The target was ribonuclease VapC from Opitutaceae.

Target sequence: MLFDSEFIIRLAGQGGKPWQRRALAFIDANLDAPLYTSRICWTEFAEGCDSPAEVAAALDMFTVLEIDERVAWHASRIGRLLKGRGLHIGDNDIWIAATALAHALPLVSNNAKHFTRVPGLELRAY

Starting minibinder: DMVVNKIKALMAFIKSEADDEDAKKLLAELEVLLKEAEEAAKEKDEKKARRLLRKIETGAYLVHVQFIKNEKEKARAAQ

The predicted pose of the binder on its target:
Amino acid sequence: MLFDSEFIIRLAGQGGKPWQRRALAFIDANLDAPLYTSRICWTEFAEGCDSPAEVAAALDMFTVLEIDERVAWHASRIGRLLKGRGLHIGDNDIWIAATALAHALPLVSNNAKHFTRVPGLELRAY
Amino acid sequence: DMVVNKIKALMAFIKSEADDEDAKKLLAELEVLLKEAEEAAKEKDEKKARRLLRKIETGAYLVHVQFIKNEKEKARAAQ
């Protein structure tokens, strides 16, 4: 499963205890699933950090998936589709969705407004 | 196996980071779970062992992120 930056912020306790408990409950309900995030989500989390050690701690449980040619291909397809429909999702969200599609992973995110615009993306709320 | 050894190293690393009562209590619970995970691995119940190790990893993660947050707050207060 691929997790967005908001999930990681909440899991690390930066969104308050109620949100941290919800993120933990999701992890506890999915004990067999490998934990992934995108390099884009790493960057979004890192924007709020004072040090590399802070980023390393928060991301320690996650495998960061890089932007490679396959991810870039999926991003181009999403961008083409959205442009043809007159729709917009943020550039970061395009790359996050592309990473999930390239690896055939469900995306764990509560941002249904944006991600439901991406066909074929399995979205899981927490 | 290699996953169990990684978790043992992680717990040894965070042992000094458990500086409040809640963190110490959690670490003690994780040590019990580690013994259970080792027994599951010896019985070749890999699924049970892997699930227990994920729970231990999650608990150690919480100790570590809280420690880093506390160190950040200490550094800011010292400025």
């Amino acid at each position: 499963m691929l997790f967005d930056s908001e999930f990681i912020i909440r899991l690390a306790g930066q969104g308050g205890k109620p949100w941290q408990r919800r993120a933990l409950a999701f992890i506890d309900a999915n004990l067999d699933a490998p934990l992934y995030t995108s390099r884009i989500c790493w960057t979004e989390f890192a924007e709020g950090c004072d040090s590399p050690a802070e980023v390393a701690a928060a991301l320690d449980m996650f495998t960061v998936l890089e932007i490679d040619e396959r991810v870039a291909w999926h991003a181009s397809r999403i961008g083409r589709l959205l442009k043809g429909r007159g729709l917009h999702i943020g550039d970061n969200d395009i790359w996050i969705a592309a990473t999930a599609l390239a690896h055939a992973l469900p995306l764990v995110s509560n941002n249904a407004k944006h991600f439901t615009r991406v066909p074929g993306l399995e979205l899981r709320a927490y | 196996d290699m996953v169990v050894n990684k978790i043992k190293a992680l717990m040894a690393f965070i042992k000094s980071e458990a500086d409040d009562e809640d963190a110490k209590k959690l670490l003690a619970e994780l040590e019990v779970l580690l013994k259970e995970a080792e027994e599951a691995a010896k019985e070749k119940d890999e699924k049970k062992a892997r699930r227990l190790l994920r729970k231990i990893e999650t608990g150690a993660y919480l100790v570590h992120v809280q420690f880093i947050k506390n160190e950040k707050e200490k550094a800011r207060a010292a400025q």

All structures and binding outcomes here came from computation, and none was measured.

## Candidate 1

I looked at L10->I + R54->K, and the predicted call was reduced binding relative to the parent, here the starting design. Position 10, in binder helix 1, made no steady target contact either way. R54, in helix 3, had packed against target L31 and L35 and hydrogen-bonded to the A33 backbone. Lysine, shorter and without the guanidinium group, kept only L31, which probably explains the drop. Binder R51 also lost its salt bridge to target D32.

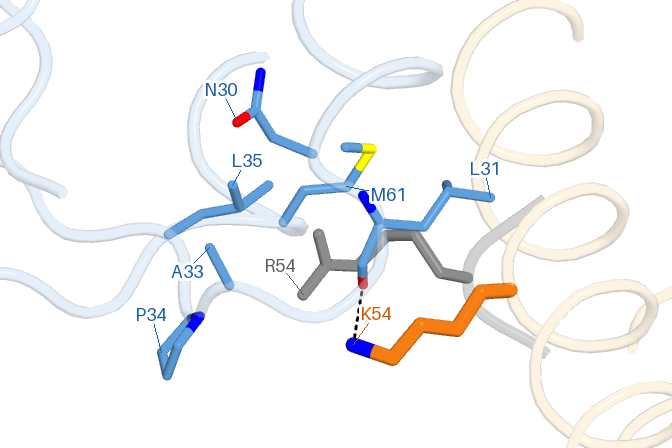
R54->K near target L31, A33 and L35, with the old side chain gray, the new one orange and target residues blue. In every panel, a dashed line is a polar contact in that particular model; a bond that most other predictions lack is treated as absent in the text.

## Candidate 2

Modeled next was E57->Q + L62->I, both in helix 3, and it appeared to enhance binding. I62 kept the hydrophobic contact with target L24 and added Q20, while Q57 only grazed target M61, where glutamate had packed. Binder D22 gained a salt bridge to target K17. Neither substitution could be credited alone, and both entered the new parent.

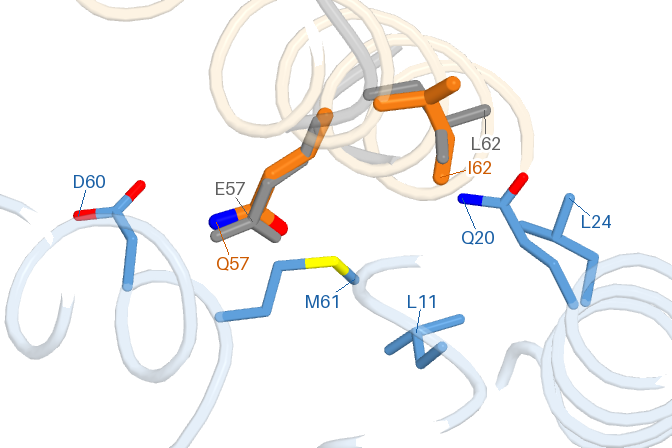
L62->I + E57->Q beside target Q20, L24 and M61.

## Candidate 3

As a variant of that parent, I62->M + H64->I was predicted to be a far weaker binder. I62 had rested on target Q20 and L24, and H64 on A57. The variant could not be placed reliably on the target, so the cause stayed unclear.

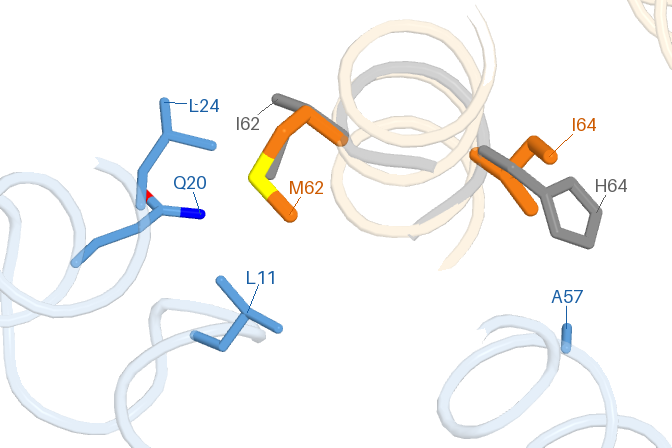
I62->M + H64->I beside target Q20, L24 and A57.

## Candidate 4

For E29->Q + K47->R + Q57->E, the computed effect on complex formation was essentially nil. Position 29, in helix 2, stayed off the interface, and position 57 still only brushed target M61. In helix 3, R47 turned a marginal contact with target D32 into a salt bridge, but with no net benefit, so the parent stayed.

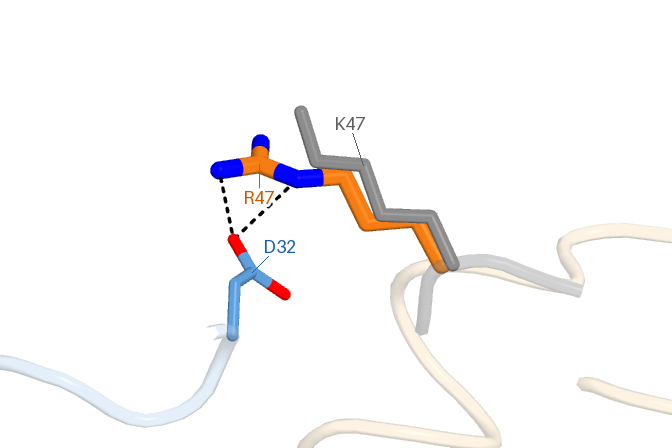
K47->R beside target D32.

## Candidate 5

With R51->M + R54->H + Y61->V introduced, predicted binding was severely impaired, and no dependable pose emerged. The substitutions removed the charge pairing with target D32, the arginine reaching the A33 backbone, and the tyrosine lying across L11, A58 and M61. Any of these losses could have mattered.

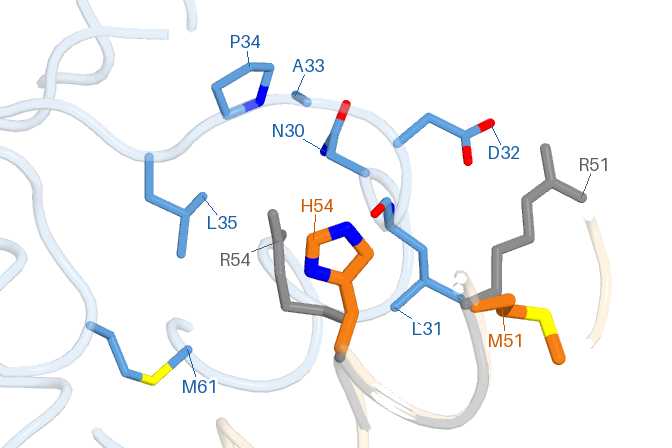
R54->H + R51->M overlaid on the parent's pose, near target L31, D32, A33 and L35.

## Candidate 6

The change was R54->Q + R76->F, and the modeled verdict was strongly destabilizing for binding. Glutamine held target L31 but lost L35 and the A33 hydrogen bond. Late in helix 3, phenylalanine could not replace R76's salt bridge to target D50 and made no steady contact.

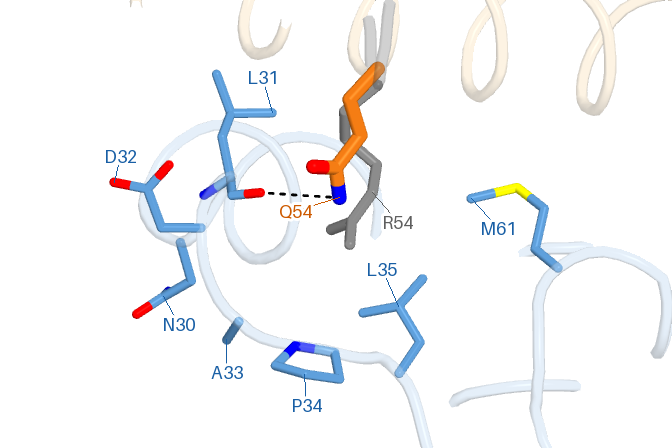
R54->Q near target L31, A33 and L35.

## Candidate 7

I looked at R54->D + R76->S, and the prediction was sharply reduced binding, with no trustworthy placement. Aspartate is short and cannot donate a hydrogen bond to the target's A33 backbone as arginine could, and serine has no charge to offer target D50. Both plausibly hurt.

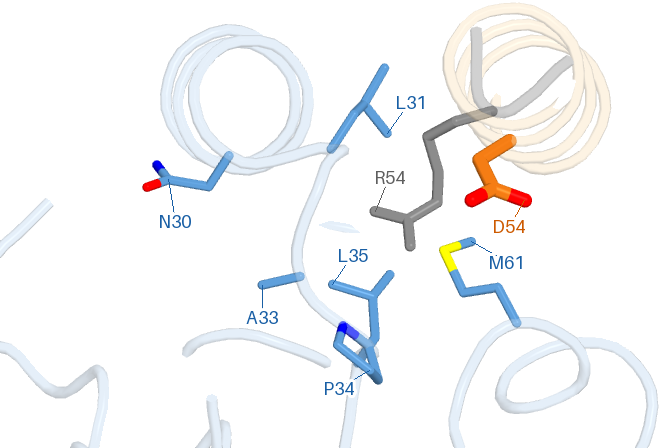
R54->D near target L31, A33 and L35.

## Candidate 8

T58->W + I62->H appeared to impair binding in the model. Tryptophan extended threonine's contact with target M61 to L11, I27 and L35, while H62 kept L24 but lost Q20. Binder K72 gained a hydrogen bond to the target's G48 backbone. However, binder R51 lost target L31 and D32, and R54 lost its A33 hydrogen bond. The bulky ring may have bought its hydrophobic contacts by displacing those arginines.

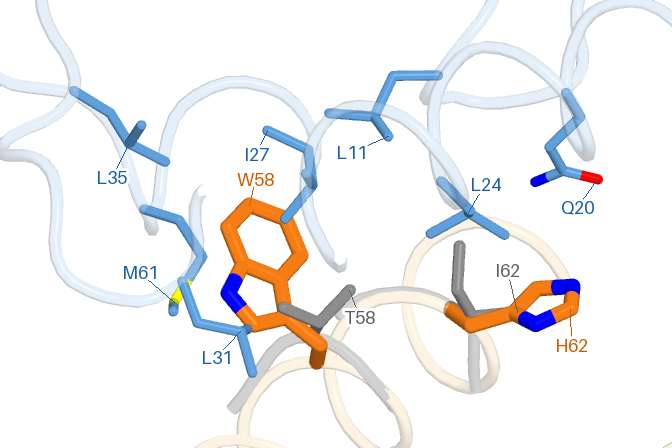
T58->W + I62->H among target L11, L24, I27, L35 and M61.

## Candidate 9

Against the parent, I62->V + K72->R + R76->D was expected to bind far more weakly, and its pose was uncertain. K72 had paired with target D50 and E54, and R76 with D50. An aspartate facing that acidic patch could have been repelled, though the smaller valine or the bulkier arginine might also have contributed.

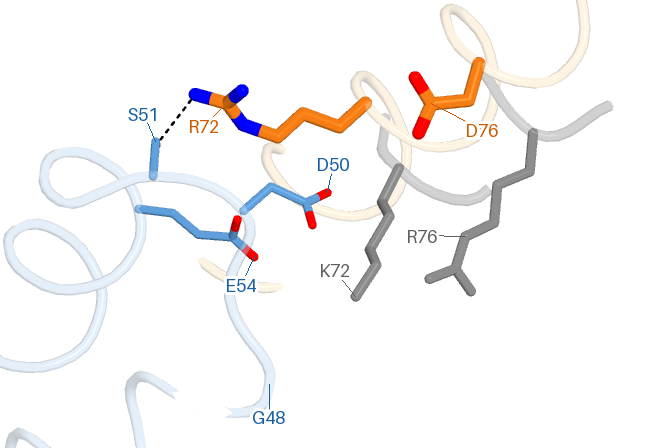
K72->R + R76->D near target D50 and E54.

## Candidate 10

For L52->K + I62->L, the predicted consequence was a gain in binding, and this became the parent. Position 52, in helix 3, had no steady target contact before or after. The restored L62 kept target L24 but gave up Q20, and binder D22 lost target K17. Meanwhile K6, in helix 1, gained a salt bridge and a backbone hydrogen bond to target D60, and binder R51 packed against D32. These indirect gains may have mattered more than the choice between leucine and isoleucine.

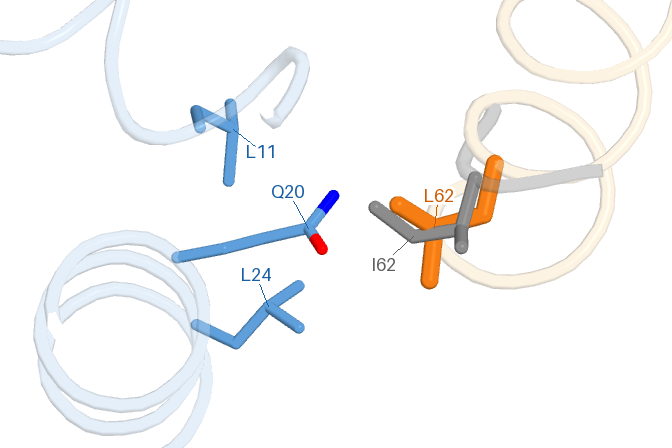
I62->L near target L11, Q20 and L24.

## Candidate 11

Introducing K47->P + K72->Y brought a large predicted impairment. In this parent, K47 formed a salt bridge with target D32, and K72 with D50 and E54. Proline hardly reached D32 and can distort a helix. Tyrosine packed against and hydrogen-bonded to D50, apparently too little to offset the lost charges.

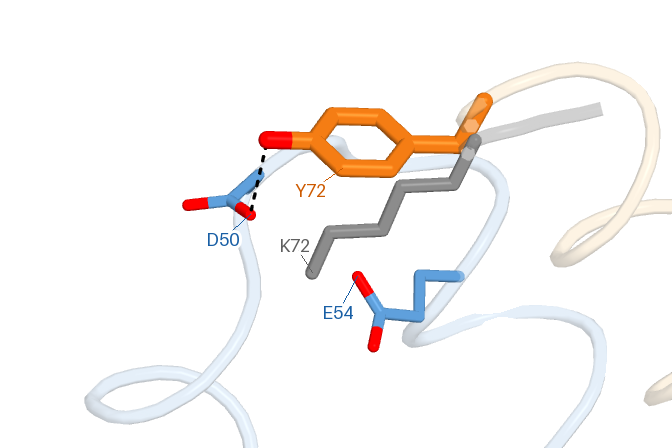
K72->Y beside target D50 and E54.

## Candidate 12

The change was M11->I + E29->Q + K47->R, and the computed verdict was stabilizing for binding, so all three were carried forward. Binder positions 11 (helix 1) and 29 stayed off the target, and R47 kept the D32 salt bridge. Binder Q57 now packed against target M61, and I68 against A53. Two of these substitutions had appeared in the neutral candidate 4, but with a different parent and third substitution, so the source of the gain was unresolved.

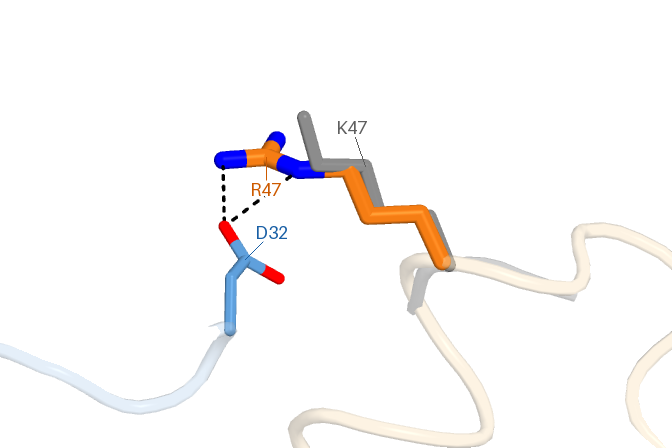
K47->R next to target D32.

## Candidate 13

I looked at R47->Y + R54->M, and the predicted call was much reduced binding. Y47 lost target D32, although binder R50 picked up that salt bridge. Methionine preserved the packing against target L31 and L35 but not the A33 hydrogen bond, suggesting that hydrophobic reach alone was insufficient. Binder K6 also lost its salt bridge to target D60.

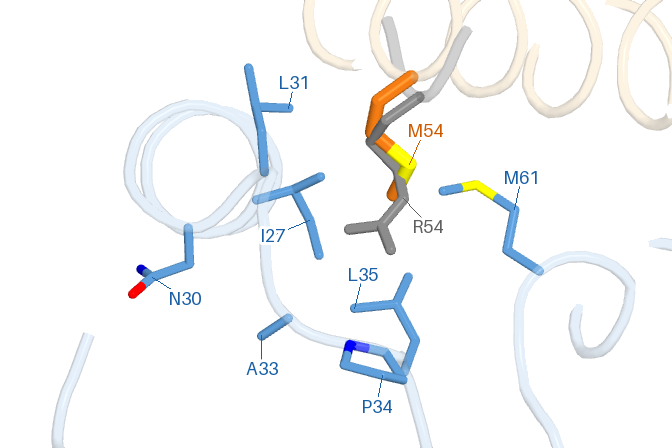
R54->M near target L31, A33 and L35.

## Candidate 14

R51->F + R54->K appeared to impair modeled binding badly. F51 kept target L31 but lost D32, salt bridge included. This time K54 hydrogen-bonded to the target's L31 and A33 backbones, yet again missed L35. A new salt bridge from binder K55 to target D28 evidently did not compensate.

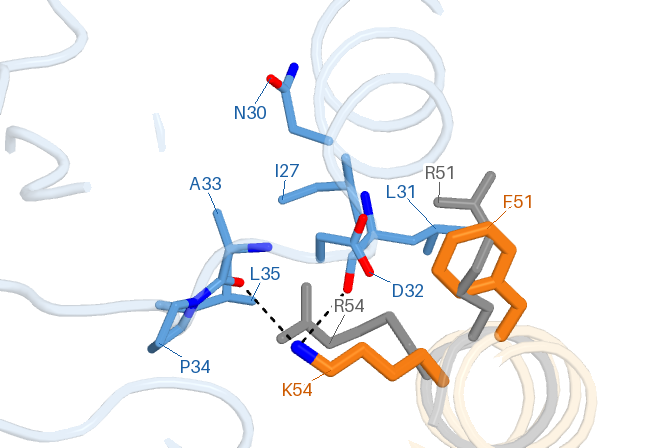
R54->K + R51->F near target L31, D32, A33 and L35.

## Candidate 15

As a variant of the parent, R50->M + Y61->Q was a far weaker predicted binder. Position 50, in helix 3, had no steady contact either way. Q61 hydrogen-bonded to the target's A58 and M61 backbones but lost tyrosine's packing against L11 and A58. The likeliest reading was that this hydrophobic patch needed the ring.

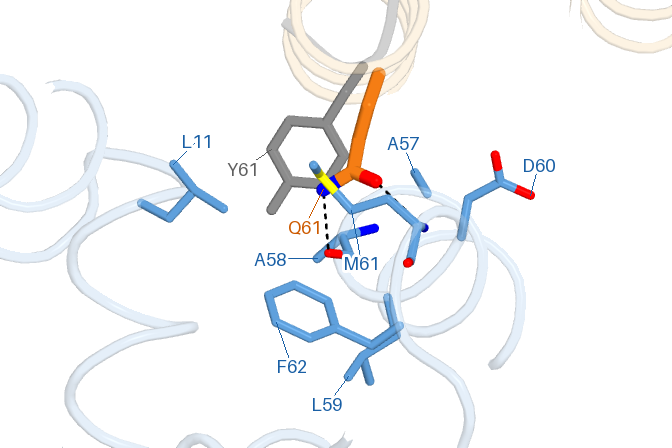
Y61->Q near target L11, A58 and M61.

## Candidate 16

For R51->I + T58->N + V65->Y, the computed consequence was a large loss of binding. I51 kept target L31 but lost D32, and N58 still touched target M61. Y65 retained target A12 and A57, adding A58 and a hydrogen bond to Q14. Binder Q57 and L62 lost target M61 and L24, so the larger ring may have shifted the helix, though the missing charge at 51 could equally be responsible.

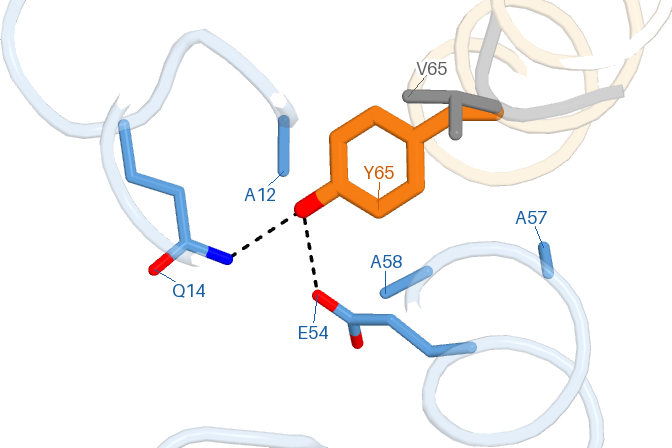
V65->Y near target A12, Q14, A57 and A58.

## What the predictions favored

The best design was candidate 12: DMVVNKIKALIAFIKSEADDEDAKKLLAQLEVLLKEAEEAAKEKDERKARRKLRKIQTGAYLVHVQFIKNEKEKARAAQ

It carried M11->I + E29->Q + K47->R + L52->K + E57->Q and was predicted to bind far better than the start, with a confidently modeled interface.

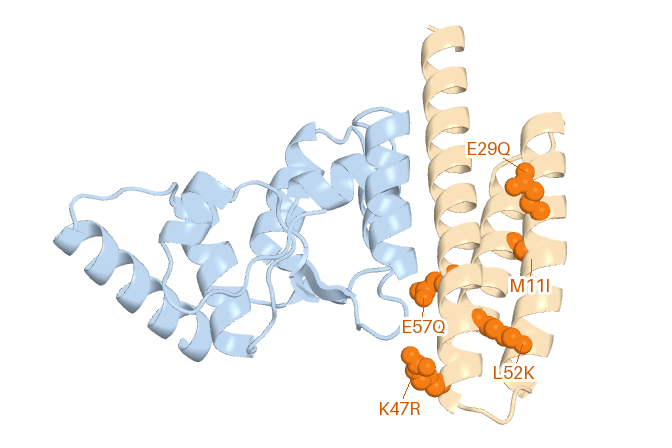
The final complex, with the target pale blue, the binder pale orange and side chains differing from the start as orange spheres.

No substitution was tested alone, so these preferences are inferences. Helix 3 carried most of the interface, and the predictions favored arginine at 54. Of the residues tried there, only arginine both packed against target L31 and L35 and hydrogen-bonded to the A33 backbone.

In the middle, they favored Y61 across target L11, A58 and M61, compact T58 and V65, and leucine or isoleucine at 62 against target L24. Binder K55, Q57, H64 and I68 completed the packing. Around that core, they favored positive side chains facing the target's acidic residues: R47 and R51 at D32, K72 at D50 and E54, and K6 at D60. R76 was retained, although its salt bridge to target D50 was absent from the final model.

The predictions argued against replacing R54 or Y61, removing those positive charges, and putting large aromatics at 58 or 65, even when the new side chain touched more of the target.